Editing an antibody Fv against a PIN domain-containing protein

The target was a PIN domain-containing protein, with this sequence: MASKIFIDANVLLDFTLKRDNYPVTRQLFSHIVAGKVAAFVTPSVIHITAYWLVKAYGNSKTKEILLGLLAHIKVIDTSHEIVLNAISSRMTDIEDALQYYTALHFQTDYFISEDKKLKKSAIASLPVFTVKEFLALL

Its site consisted mostly of helical surface, where small and nonpolar side chains lay among charged ones, together with neighboring loops and the N-terminus.

The starting binder was an antibody Fv: VH: QVQLVQSGAEVKKPGASVKVSCKASGYTLSYYAIHWVRQAPGQGLEWMGYIVRFFGLDKYNEKFKGKATMTSDTSASTAYMELSSLRSDDTAVYYCARLGQGGPSALLYWGQGTTVTVSS VL: DIVMTQSPSTLSASVGDRVTITCKASQSVSSFLAWYQQKPGKAPKLLISDASTLQSGVPSRFSGSGSGTEFTLTISSLQPDDFATYFCQQSYDDTYTFGQGTKLEIK

All structures and binding effects described here were computed rather than measured. Binder residues carry H: or L: for the heavy or light chain, target residues have no prefix, and numbering runs sequentially along each chain.

Initially, the heavy chain covered the helices around Val33 and Gly68, while the light chain met Met1, Ala2 and Lys36. Each variant was built on, and compared with, the best design so far, called the working design.

Introducing H:Leu57→Ile and H:Gly103→Phe increased predicted affinity. In CDR-H2, the isoleucine kept the leucine's contact with Val33 and exchanged Arg26 for Phe29 and Ser30. In CDR-H3, the glycine had only grazed Gly35, whereas phenylalanine lay against Gly35, Val37 and Ala38 and formed a backbone hydrogen bond with Ala2. Covering this nonpolar patch plausibly helped, although neither edit was tested alone. Both entered the working design.

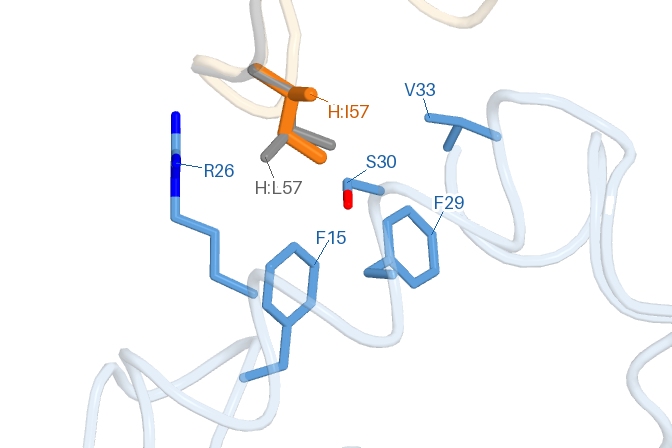
H:Leu57→Ile, with the old side chain in gray, the new one in orange, and target residues Phe15, Arg26, Phe29, Ser30 and Val33 in blue. These views use one predicted model apiece and draw its polar contacts as dashes; the discussion ignores those that don't recur across predictions.

For the variant with H:Tyr31→Met, H:Val52→Met, L:Asp50→Lys and L:Ser91→Gln, modelled binding strength shrank sharply. In CDR-H1, methionine retained Leu67 and Gly68 but lost the tyrosine's contact with Ala71 and its hydrogen bond to the Glu64 backbone. L:Asp50 and L:Ser31 had both hydrogen-bonded to the Met1 backbone, and both bonds disappeared. Contacts at the other edited positions were unchanged, so these losses were the likelier causes.

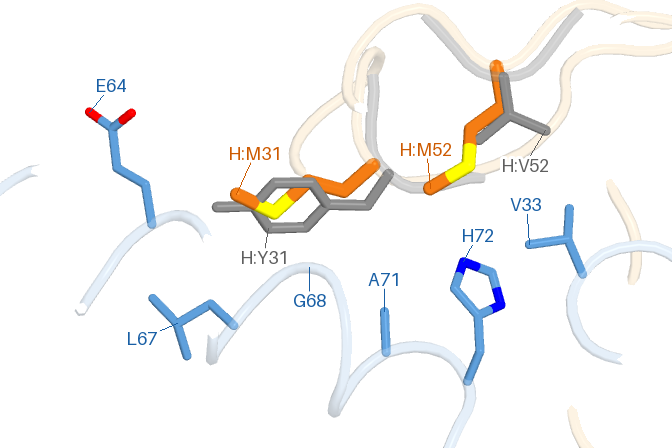
H:Tyr31→Met and H:Val52→Met beside target Val33, Glu64, Leu67, Gly68 and Ala71.

In silico, L:Ser31→Ile with L:Ser91→Ala greatly lowered affinity. Isoleucine has no hydroxyl, so the bond from CDR-L1 to the Met1 backbone vanished, and the one from L:Asp50 went too. Position L:91 remained at the fringe of Lys36. The result suggested that the target's N-terminal backbone was better served by a small polar partner.

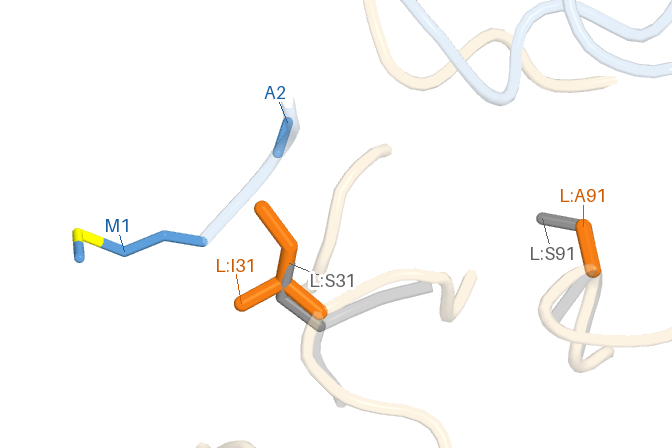
L:Ser31→Ile and L:Ser91→Ala with target Met1 and Ala2.

Under H:Phe54→Leu and L:Asp94→Tyr, predicted affinity held roughly steady. The smaller leucine in CDR-H2 kept Glu64 but no longer reached Ile65. In CDR-L3, tyrosine replaced a salt bridge to Lys36 with packing against His31 and Lys36 and hydrogen bonds to the Ser30 and His31 backbones. Gains and losses may have balanced, and neither edit was kept.

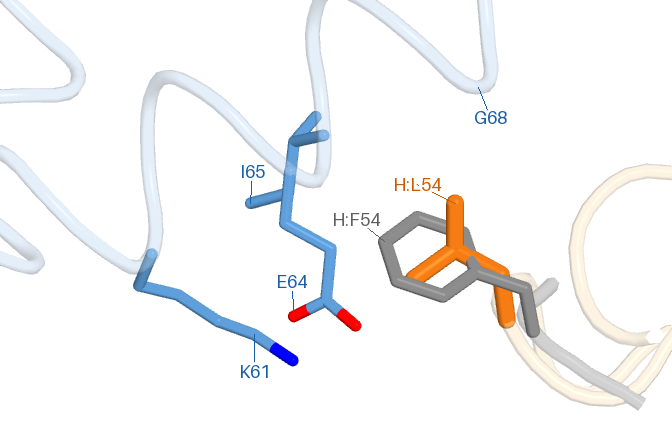
H:Phe54→Leu beside target Lys61, Glu64, Ile65 and Gly68.

H:Phe54→Leu, H:Phe103→Gly, H:Pro104→Thr and L:Ser52→Thr, when placed in the working design, shifted computed binding unfavorably. Leucine again missed Ile65, while glycine gave up Val37, Ala38 and the backbone bond to Ala2. The other two positions had little or no target contact before or after. Since the leucine had just appeared in a neutral variant, removal of the H:Phe103 ring was the stronger suspect.

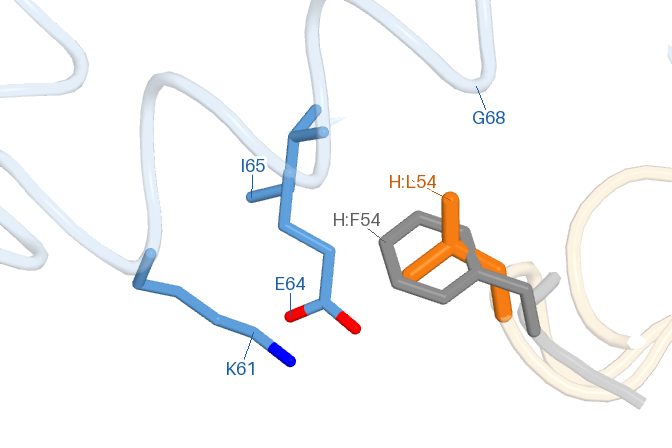
H:Phe54→Leu with target Glu64, Ile65 and their neighbors.

Introducing H:Tyr31→Phe, H:Gly102→Met, H:Pro104→Ser and L:Asp93→Ser increased expected affinity. H:Phe31 lost the hydroxyl's bond to Glu64 and the contact with Ala71, but its ring rested on Glu64, Leu67 and Gly68. Methionine reached His72, Ile73 and Lys74, where glycine had merely brushed Gly35, and the adjacent H:Phe103 moved from Gly35 and Val37 to Phe40 and Lys74. H:Ser104 stayed peripheral, and L:Ser93 preserved a bond to Lys36 made through its own backbone. The new CDR-H3 packing offered a plausible explanation, and all four edits were carried forward.

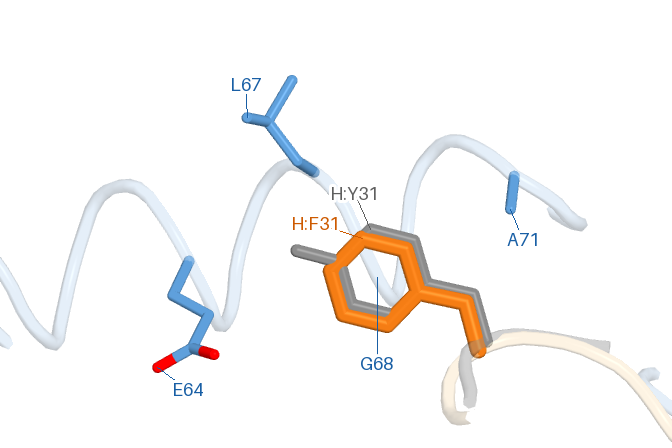
H:Tyr31→Phe against target Glu64, Leu67, Gly68 and Ala71.

For the variant with H:Ile57→Met and L:Phe32→Ser, predicted binding strength persisted at about the same level. Methionine kept Phe29 and Ser30, released Val33 and reached Phe15 and Arg26. The short serine lost the ring's contacts with Ala2 and Lys36. The edits might have cancelled, or each might have mattered little; the working design stayed as it was.

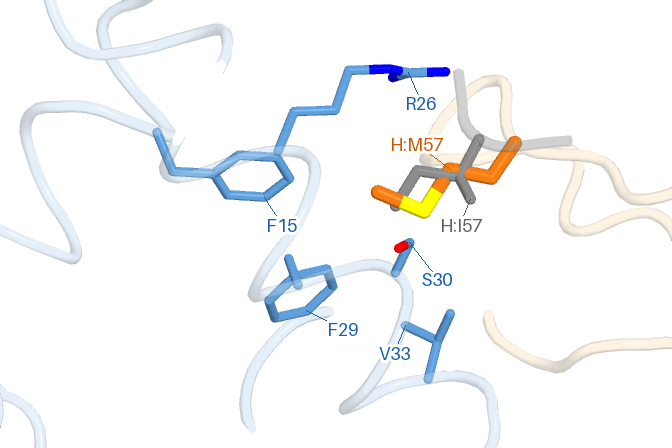
H:Ile57→Met among target Phe15, Arg26, Phe29, Ser30 and Val33.

In silico, H:Phe31→His, H:Val52→Lys, H:Phe54→Arg and H:Phe55→His lowered affinity severely. The original side chains had covered a largely nonpolar surface including Phe15, Val33, Ile65, Leu67 and Leu69. The variant could not be placed reliably on the target, so its contacts were unknown. Burying charged or polar groups means stripping away their water, a cost this surface probably could not repay.

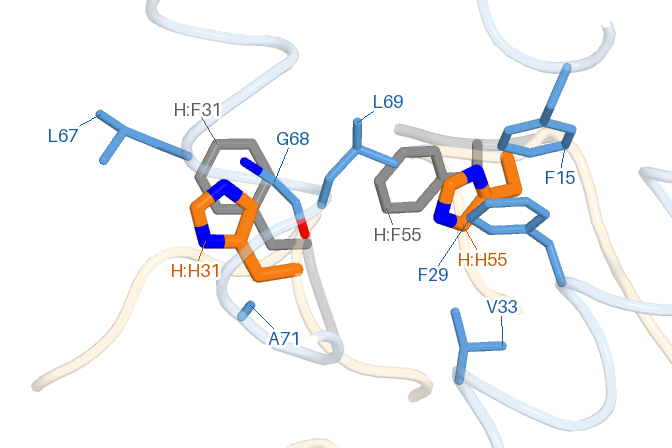
H:Phe31→His and H:Phe55→His, laid onto the working design's pose, near target Phe15, Val33, Leu67, Gly68 and Leu69.

Under H:Ile34→Val, H:Gly56→Glu, H:Ile57→Leu and H:Leu108→Gly, modelled affinity went up. Glutamate kept the glycine's backbone bond to Arg26 and added a salt bridge to Lys18. The restored leucine lay against Arg26 and Val33, leaving Phe29 and Ser30. Elsewhere, H:Tyr50 gained a hydrogen bond to Ser30, and H:Met102 drew back from Ile73 and Lys74. Positions H:34 and H:108 had no stable target contact in either form, making the charge pair an attractive but unproven explanation. All four edits joined the working design.

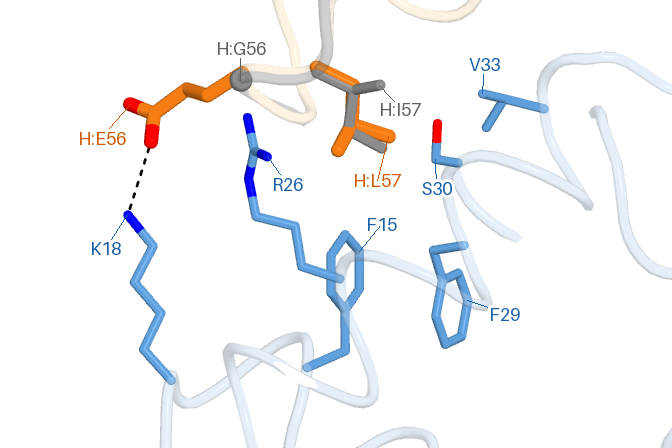
H:Ile57→Leu and H:Gly56→Glu near target Lys18, Arg26, Phe29, Ser30 and Val33.

H:Val52→Ile, H:Leu57→Gly, H:Ser105→Thr and L:Tyr96→Phe, placed in this design, shifted predicted binding very unfavorably. Position H:52 loosened against Val33, glycine removed the leucine's packing against Arg26 and Val33, and L:Phe96 lost the tyrosine's contact with Lys36. Threonine settled closer to Gly35 and Lys36, but apparently could not make up for those losses.

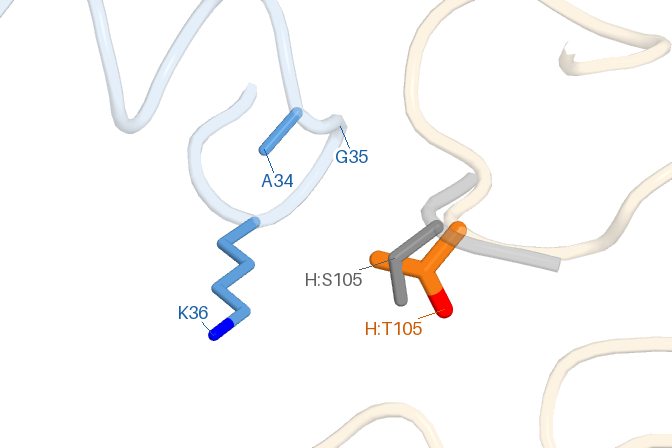
H:Ser105→Thr beside target Ala34, Gly35 and Lys36.

Introducing H:Phe31→Ser, H:Tyr32→His, H:Ser104→His and H:Ser105→His greatly decreased computed affinity. Serine no longer reached Glu64 or Leu67, and H:His32 kept His72 but lost Ala71. The CDR-H3 histidines only skimmed the target, as the serines had. Thinner coverage of the helix by CDR-H1 seemed the likeliest cause.

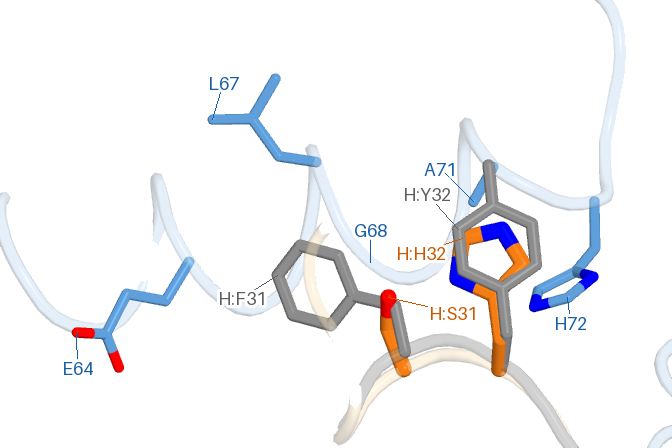
H:Phe31→Ser and H:Tyr32→His along target Glu64, Leu67, Gly68, Ala71 and His72.

For the variant with H:Phe31→Ser and H:Met102→Gly, expected binding strength shrank steeply. Serine preserved the backbone bond to His72 but none of the ring's packing against Glu64, Leu67 and Gly68. Glycine lost the methionine's contact with His72. A helical glycine such as Gly68 leaves a flat spot that a broad ring can cover, which may explain why serine was a poor substitute.

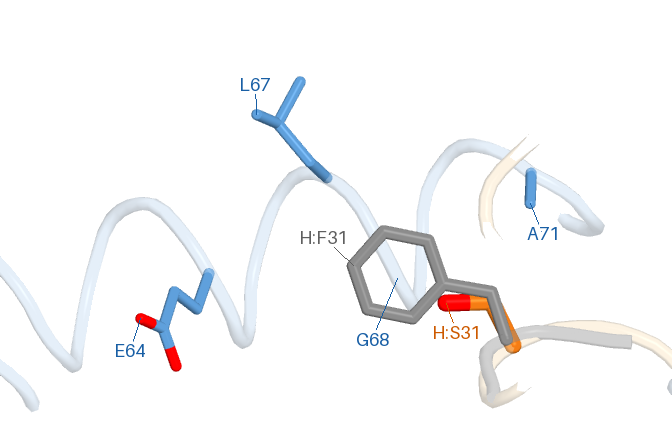
H:Phe31→Ser opposite target Glu64, Leu67, Gly68 and Ala71.

In silico, H:Val34→Thr, H:Phe54→Leu, L:Tyr92→Leu and L:Tyr96→Trp did not appreciably alter affinity. H:Thr34 stayed off the interface, and H:Leu54 lost Ile65. Tryptophan left Lys36 and only brushed Ala34. The L:Leu92 backbone gained a bond to Lys36 as that of L:Ser91 lost one, suggesting that CDR-L3 could hold this lysine in several ways. None of the edits was kept.

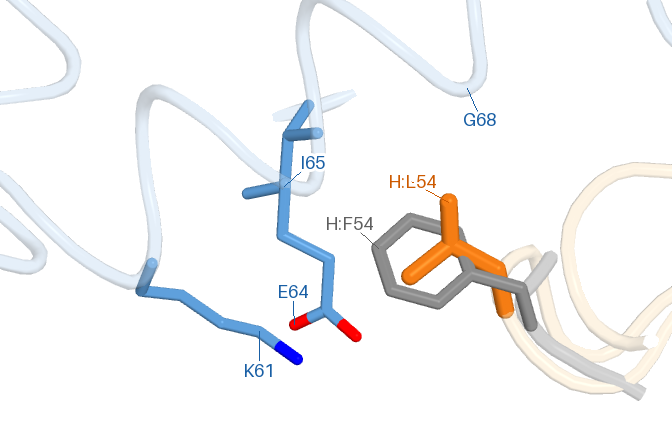
H:Phe54→Leu near target Lys61, Glu64, Ile65 and Gly68.

Under H:Phe54→Leu and H:Met102→Pro, predicted affinity held about steady, and the working design was retained. Leucine lost Ile65 and proline lost His72, so neither contact appeared essential. This pointed toward H:Phe31→Ser as the main liability in its earlier pairing with H:Met102→Gly, although glycine could also have loosened the loop in a way that proline did not.

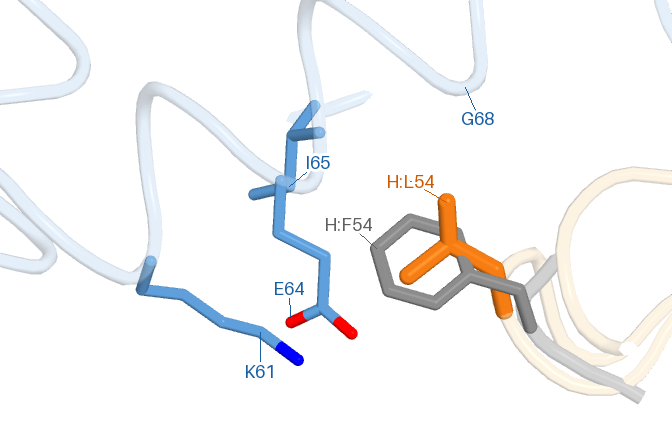
H:Phe54→Leu alongside target Glu64, Ile65 and Gly68.

H:Phe54→Leu, H:Met102→Ile, H:Phe103→Gly and L:Tyr96→Trp, when placed in the working design, shifted modelled binding unfavorably. Leucine and tryptophan gave up Ile65 and Lys36, as they had in a neutral variant. Isoleucine kept His72 and added Ala71 and Lys74, but glycine surrendered the ring's contacts with Ala38, Phe40 and Lys74. The loss of H:Phe103 again seemed the best explanation.

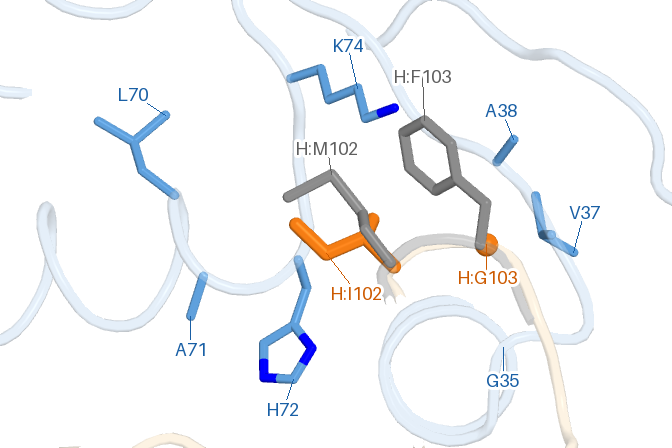
H:Met102→Ile and H:Phe103→Gly near target Gly35, Ala38, Ala71, His72 and Lys74.

The best design overall was the working design that emerged from the variant containing H:Gly56→Glu: VH: QVQLVQSGAEVKKPGASVKVSCKASGYTLSFYAVHWVRQAPGQGLEWMGYIVRFFELDKYNEKFKGKATMTSDTSASTAYMELSSLRSDDTAVYYCARLGQMFSSALGYWGQGTTVTVSS VL: DIVMTQSPSTLSASVGDRVTITCKASQSVSSFLAWYQQKPGKAPKLLISDASTLQSGVPSRFSGSGSGTEFTLTISSLQPDDFATYFCQQSYSDTYTFGQGTKLEIK

It differed from the start by H:Tyr31→Phe, H:Ile34→Val, H:Gly56→Glu, H:Gly102→Met, H:Gly103→Phe, H:Pro104→Ser, H:Leu108→Gly and L:Asp93→Ser. Its predicted binding was far better than that of the starting Fv, and its interface was modelled with confidence.

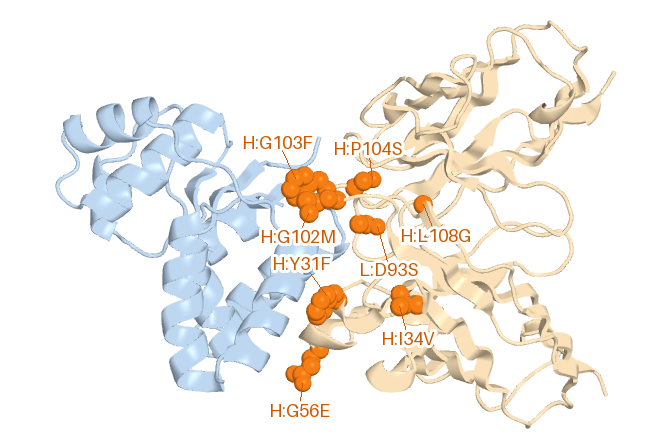
The whole final complex, with the target in pale blue, the binder in pale orange and side chains that differ from the start as orange spheres.

Against this target, the predictions favored broad hydrophobic coverage by the heavy chain: phenylalanine or tyrosine at H:31 over Leu67 and Gly68, and phenylalanine at H:103 near Ala38. H:Tyr32, H:Val52 and H:Phe55 remained in every improved design, and H:57 accepted leucine, isoleucine or methionine. Around this core, the favored designs offered polar partners: glutamate at H:56 for Lys18, serine at L:31 for the Met1 backbone, and the CDR-L3 backbone for Lys36. Leucine at H:54 and proline at H:102 were tolerated. Because edits always came in groups, these preferences remained inferences. The predictions argued against shrinking H:31, H:57 or H:103 to a tiny residue, removing the hydroxyl at L:31, and crowding charged or polar side chains onto the nonpolar face of the helices.